Interviewer: What is the starting design, and how does it sit?

The target, a clostridial 50S ribosomal protein L7ae-like protein: MQPDLQDVQFFVGLKQSTEAIKNGTAKKAYIANDADDHIRLPFVALCNEKGVPLEFCETKEKLGKDFGISVCAACAVILK

The starting nanobody: EVQLVESGGGLVQAGGSLRLSCVASGITVSTAILAWYRQPPGNERDWVATIYFNNISYADSVKGRFTVSRDNAKNTLYLQMNSLEPEDTATYYCWDLKNKIWGQGTLVTVSS

Modelled complex:
């Protein structure tokens, strides 16, 4: 997985990602395969409900690294 | 009650193709979060691909060579594997993410 972060805004983490999906500002969402189920299942369902493209990422560690943070991330979005 | 049964594995030469099947019962393939994993001999299980509705994601190592599809009428998940290489040798498993159910696996051996 290789998100294109050049000249794009993004959020990392459940709260901001969920808000962006709900309010229509999310362009694409990302979810880690090893995210906790109580995060992963509702997040995936929300993306489907709102028609936001979703990509599954191998691990929380890889997702965090891809978005340039030093910690693991369960989910993220890039903005329109 | 959820059951996943993989089939279609076998011995194939490098450069060849195989299609694996995963027949599901107790869940509906068209709405489930389903994945393919593989376990090379003596190694840990590696993610291959995940499908959920129209979202399909692939591990970097298989992009462009493997394709996931479904046949909803047969409640079956498929993995079309093309341009196979010896490093693709593994037992392939399908996985139901929500119920945490694995199939029994089907062995793929790719010879050079």
């Amino acid at each position: 997985m290789q998100p294109d972060l050049q000249d794009v805004q993004f959020f990392v983490g459940l709260k901001q990602s969920t808000e962006a999906i709900k309010n229509g500002t999310a362009k694409k969402a990302y979810i880690a395969n090893d995210a906790d189920d109580h995060i992963r299942l509702p997040f995936v369902a929300l993306c489907n409900e709102k028609g936001v493209p979703l990509e599954f990422c191998e691990t929380k560690e890889k997702l965090g690294k891809d978005f340039g943070i030093s910690v693991c991330a369960a989910c993220a979005v890039i903005l329109k | 009650e959820v059951q996943l049964v993989e089939s279609g594995g076998g011995l194939v030469q490098a450069g060849g193709s195989l299609r694996l099947s995963c027949v599901a019962s107790g869940i509906t393939v068209s709405t489930a979060i389903l994945a393919w994993y593989r376990q090379p001999p003596g190694n840990e299980r590696d993610w291959v691909a995940t499908i959920y509705f129209n979202n399909i994601s692939y591990a970097d190592s298989v992009k462009g060579r493997f394709t996931v599809s479904r046949d909803n009428a047969k409640n079956t998940l498929y993995l079309q594997m093309n341009s196979l290489e010896p490093e693709d040798t593994a037992t392939y498993y399908c996985w139901d993410l929500k119920n945490k159910i694995w199939g029994q696996g089907t062995l793929v051996t790719v010879s050079s």

Designer: Structures and binding effects here are all computed, not measured. Numbering is sequential along each chain. The binder's I33, W47, T50, Y52 and S57 surround target F56, while its N55 and S57 hydrogen-bond to that strand's backbone. In CDR3, L97 lies against target R40, and K100 forms a salt bridge with target D37.

Interviewer: What does the mutant N55Y/L97A do?

Designer: N55, in CDR2, bonds to target L54's backbone, and L97 rests on R40. Predicted affinity decreases sharply. No reliable pose emerges, perhaps because tyrosine cannot reproduce that bond and alanine covers little of R40.

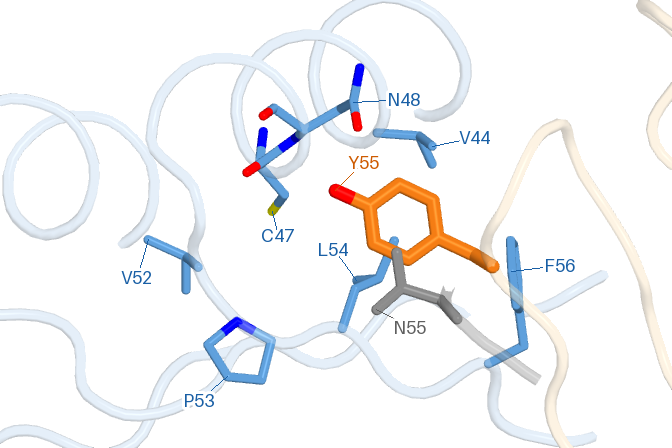
Binder swap N55Y near target L54 and F56, with the old side chain gray, the new orange and target residues blue. In every panel, a dashed line is a polar contact in that particular model; the discussion ignores those that don't recur across predictions.

Interviewer: And L97Q/K98L?

Designer: L97 offers R40 only nonpolar contact, and K98 grazes target L41. Predicted affinity increases, making this the incumbent. Q97 keeps the packing and adds a hydrogen bond to R40, the likelier cause, since L98 still only grazes L41.

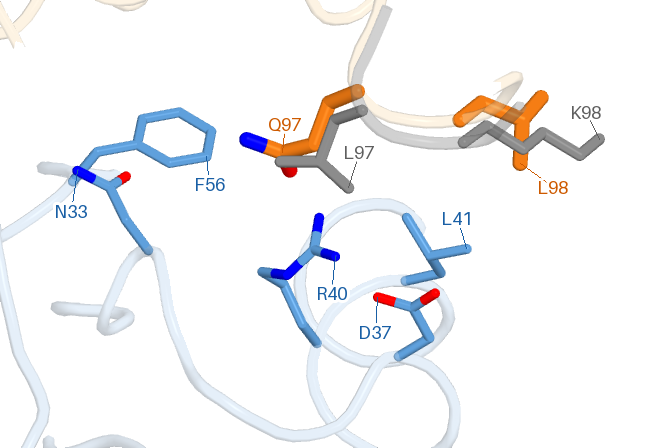
L97Q/K98L near target R40 and L41.

Interviewer: What about Y52W/S57G?

Designer: Y52 touches target V44, N48 and F56, and S57 bonds to F56's backbone. There is a large decrease in predicted affinity, with no dependable pose. Tryptophan may crowd the site, and glycine lacks serine's hydroxyl.

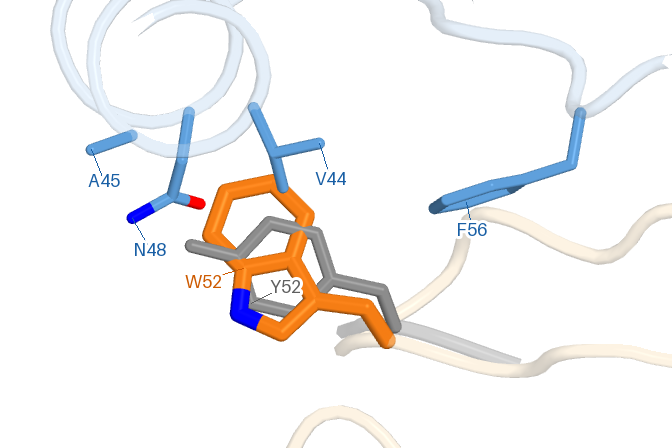
Y52W near target V44, N48 and F56.

Interviewer: How does F53W/S57N fare?

Designer: F53, in CDR2, leans on target N48, while S57 sits against F56. Predicted affinity decreases steeply, and placement is uncertain. Both side chains grow, so crowding is plausible.

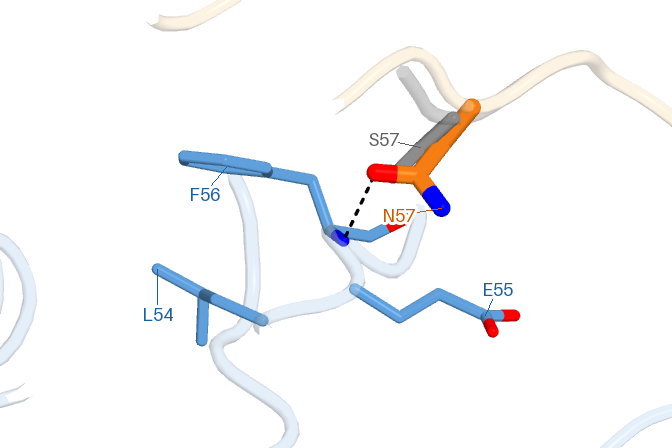
S57N beside target L54, E55 and F56.

Interviewer: What happens with I33W/T50G?

Designer: I33, in CDR1, and T50, in CDR2, both press on target F56. Predicted affinity decreases. W33 reaches R40, L41 and V44 as well as F56, but G50 hardly meets the ring, and binder D60 approaches the like-charged target E58. Wider contact apparently cannot offset those costs.

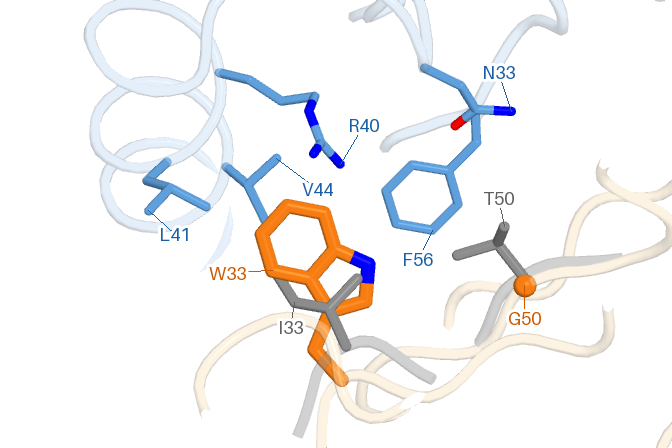
I33W/T50G near target R40, L41, V44 and F56.

Interviewer: And Q97E/L98I?

Designer: Q97 hydrogen-bonds to target R40, and L98 brushes L41. With these swaps predicted affinity increases, and they join the incumbent. E97 forms a salt bridge with R40, and I98 settles against L41. Either may help, despite E97 lying near the target's acidic D37.

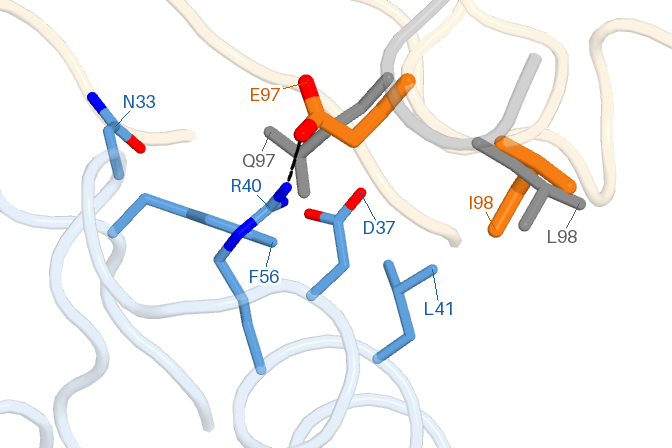
Q97E/L98I near target D37, R40 and L41.

Interviewer: What does F53Y/S57M give?

Designer: F53 contacts target N48, and S57 holds F56's backbone. The result is a marked decrease in predicted affinity, without a trustworthy pose. Methionine cannot replace serine's hydroxyl, though the tyrosine may also contribute.

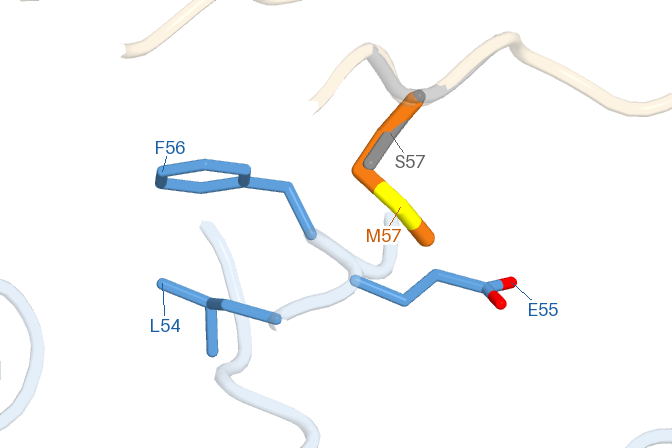
S57M, overlaid on the earlier design's pose, beside target E55 and F56.

Interviewer: And F53K/S57T?

Designer: These replace the same ring on N48 and the same serine on F56. Predicted affinity decreases greatly, and no clear arrangement appears. Threonine keeps a hydroxyl, so its added methyl or the lysine may be responsible.

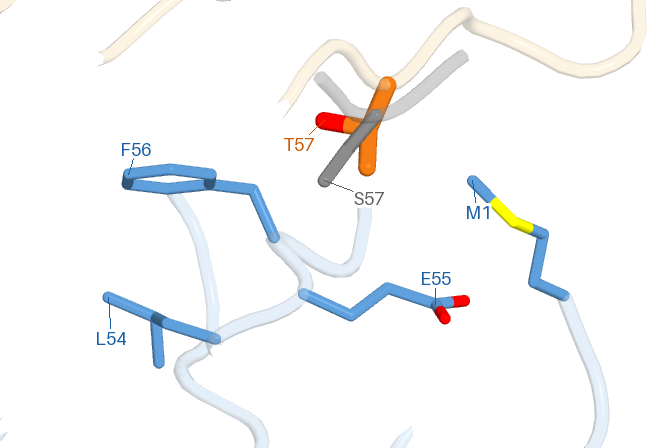
S57T near target L54, E55 and F56.

Interviewer: What about F53K/E97A?

Designer: F53 rests on target N48, and E97 pairs with R40. Predicted affinity again decreases sharply, leaving the pose unresolved. Alanine cannot form the salt bridge, a likely cost, though the lysine's share is unknown.

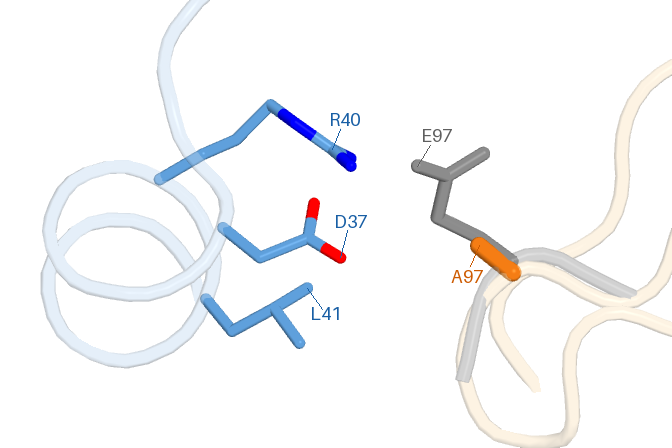
E97A, overlaid on the earlier design's pose, near target D37 and R40.

Interviewer: How does N55Y/S57R do?

Designer: N55 and S57 bond to the backbone of target L54 and F56. A steep decrease in predicted affinity follows, with no credible pose. Bulky replacements probably keep CDR2 from lying close to the strand.

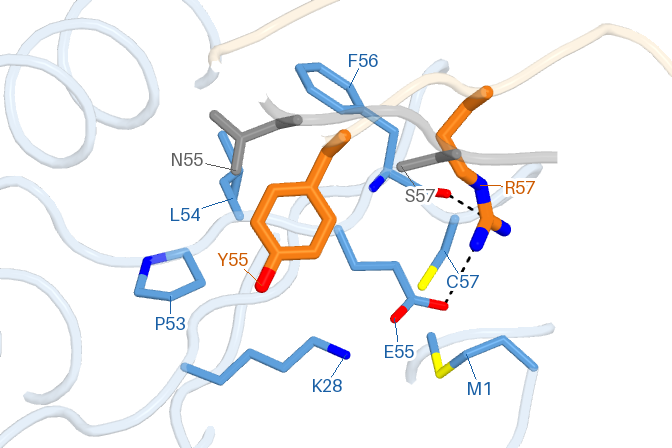
N55Y/S57R along target L54, E55 and F56.

Interviewer: And F53G/E97D?

Designer: F53 lies on target N48, while E97 pairs with R40 close to D37. Predicted affinity increases, so this becomes the incumbent. G53 makes no lasting contact, and I98 leaves L41. The shorter D97 keeps the salt bridge without approaching D37, which probably eases repulsion. Glycine might also relax the loop.

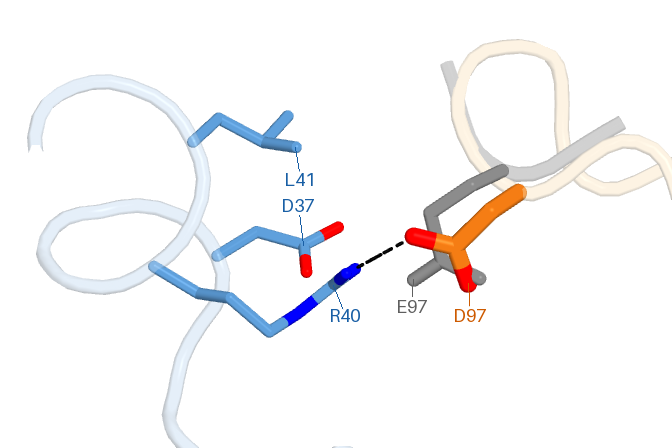
E97D near target D37 and R40.

Interviewer: What does T50V/K100R do?

Designer: T50 touches target F56, and K100 pairs with D37 near the positive R40. Predicted affinity decreases heavily, and the binder has no settled placement. Both swaps are conservative, and the contacts do not explain the loss.

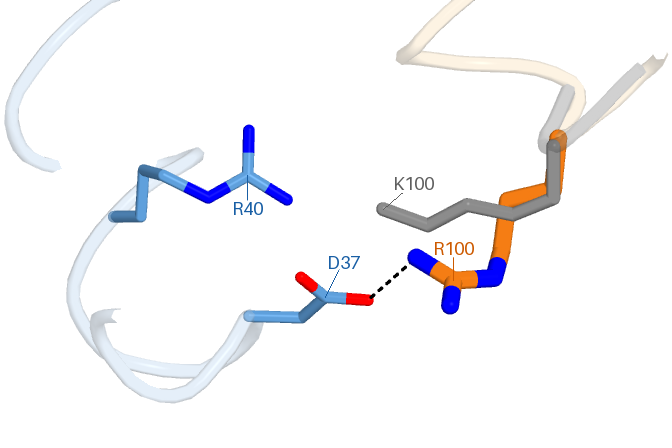
K100R near target D37 and R40.

Interviewer: And T50D/Y52R?

Designer: Both original residues flank target F56, with Y52 also reaching V44 and N48. The decrease in predicted affinity is large, and no firm pose results. Charges likely sit poorly against this mostly nonpolar patch.

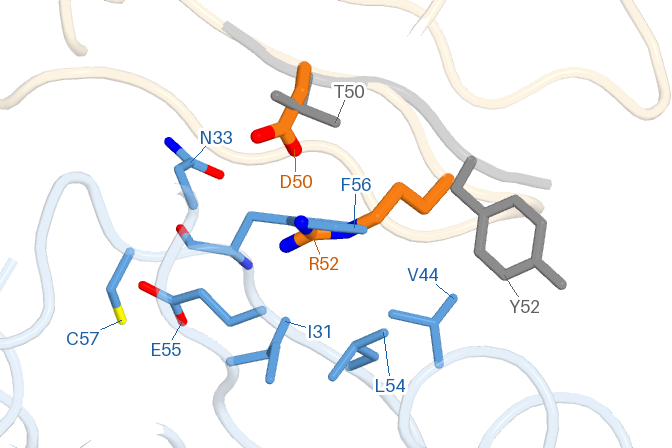
T50D/Y52R, overlaid on the earlier design's pose, near target V44 and F56.

Interviewer: What about S57A/D97M?

Designer: S57 bonds to target F56's backbone, and D97 pairs with R40. Predicted affinity decreases substantially, with the pose in doubt. Neither new side chain can supply the old polar interaction, which may be why.

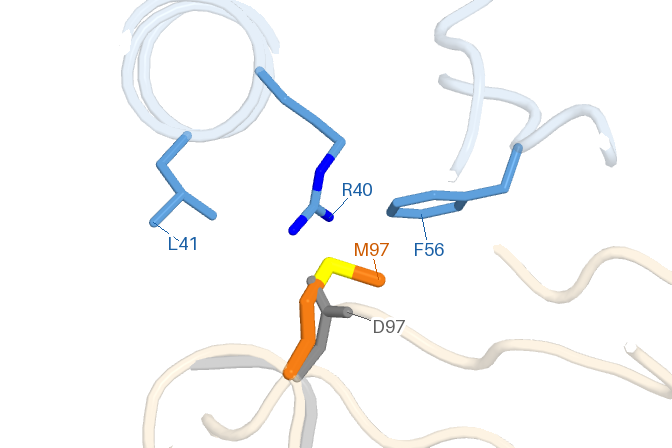
D97M, overlaid on the earlier design's pose, near target R40 and L41.

Interviewer: How does I33L/D97L fare?

Designer: I33 sits on target F56, and D97 balances R40's charge. Predicted affinity decreases strongly. L33 keeps F56, and L97 touches target N33 and R40, bonding to R40 through its backbone. Binder T50 gains a hydrogen bond to N33, but N55 loses L54, and the salt bridges from D97 to R40 and binder D60 to target K62 disappear. Those losses probably dominate.

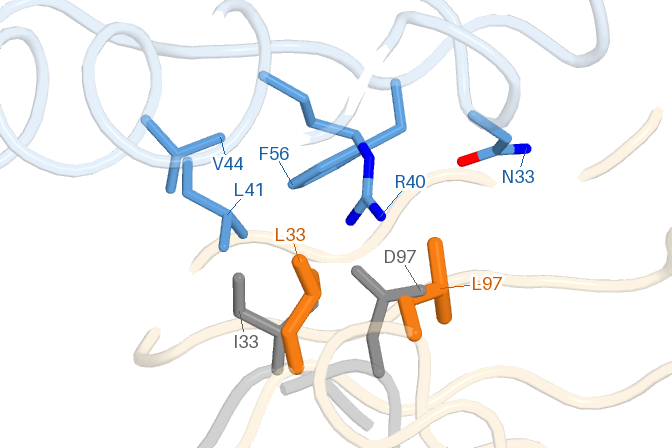
I33L/D97L near target N33, R40 and F56.

Interviewer: And Y52M/D97E?

Designer: Y52 spans target V44, N48 and F56, while D97 pairs with R40. Here predicted affinity decreases by a wide margin. E97 keeps the salt bridge, but M52 lies against target C47, N48 and L54, and binder I33 slides from F56 to V44 and N48. Glutamate served in an earlier incumbent, so losing the aromatic ring is the likelier cause.

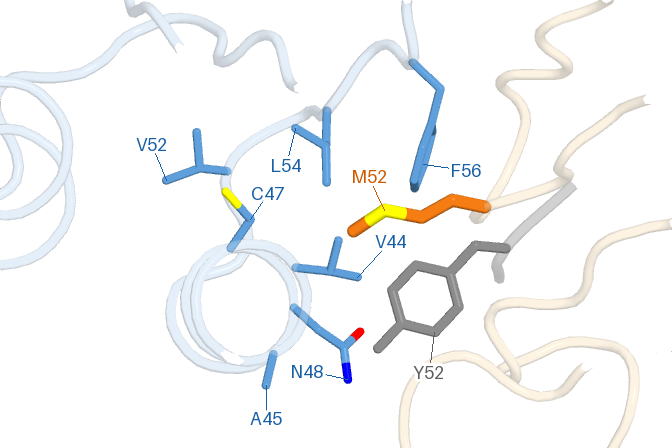
Y52M near target C47, N48, L54 and F56.

Interviewer: What happens with Y52L/N55L?

Designer: Y52 links the target's helix to F56, and N55 bonds to L54's backbone. Predicted affinity decreases sharply. L52 touches only F56, L55 meets L54 and F56 without the hydrogen bond, and binder I33 loses F56. Nonpolar contact alone seems a poor substitute for the ring's reach and the amide's bond.

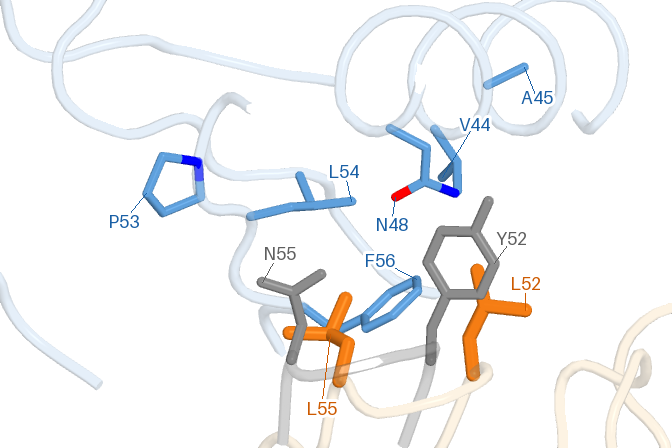
Y52L/N55L near target V44, N48, L54 and F56.

Interviewer: Which design comes out best overall?

Designer: The incumbent, carrying F53G/L97D/K98I relative to the start. Its predicted affinity increases greatly over the starting design's, and its modelled interface is confident.

Its sequence: EVQLVESGGGLVQAGGSLRLSCVASGITVSTAILAWYRQPPGNERDWVATIYGNNISYADSVKGRFTVSRDNAKNTLYLQMNSLEPEDTATYYCWDDINKIWGQGTLVTVSS

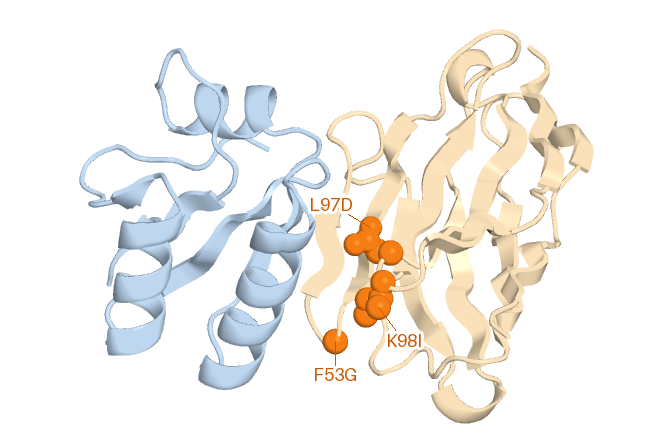
The final complex, target pale blue and binder pale orange, with side chains that differ from the start as orange spheres.

Interviewer: What does this target want from a binder?

Designer: The predictions favor enclosing target F56 with binder I33, W47, T50 and Y52, whose aromatic ring also reaches V44 and N48. They favor the small polar N55 and S57 for bonding to the strand's backbone. Charges should be complementary: a short acid at 97 for target R40, K100 for D37, and D60 for K62. Binder positions 53 and 98 need no steady contact.

Because the swaps come in pairs, individual effects remain inferences. Still, the predictions argue against charges or lost packing around F56, replacing Y52, N55 or S57, and a nonpolar side chain at 97 facing R40.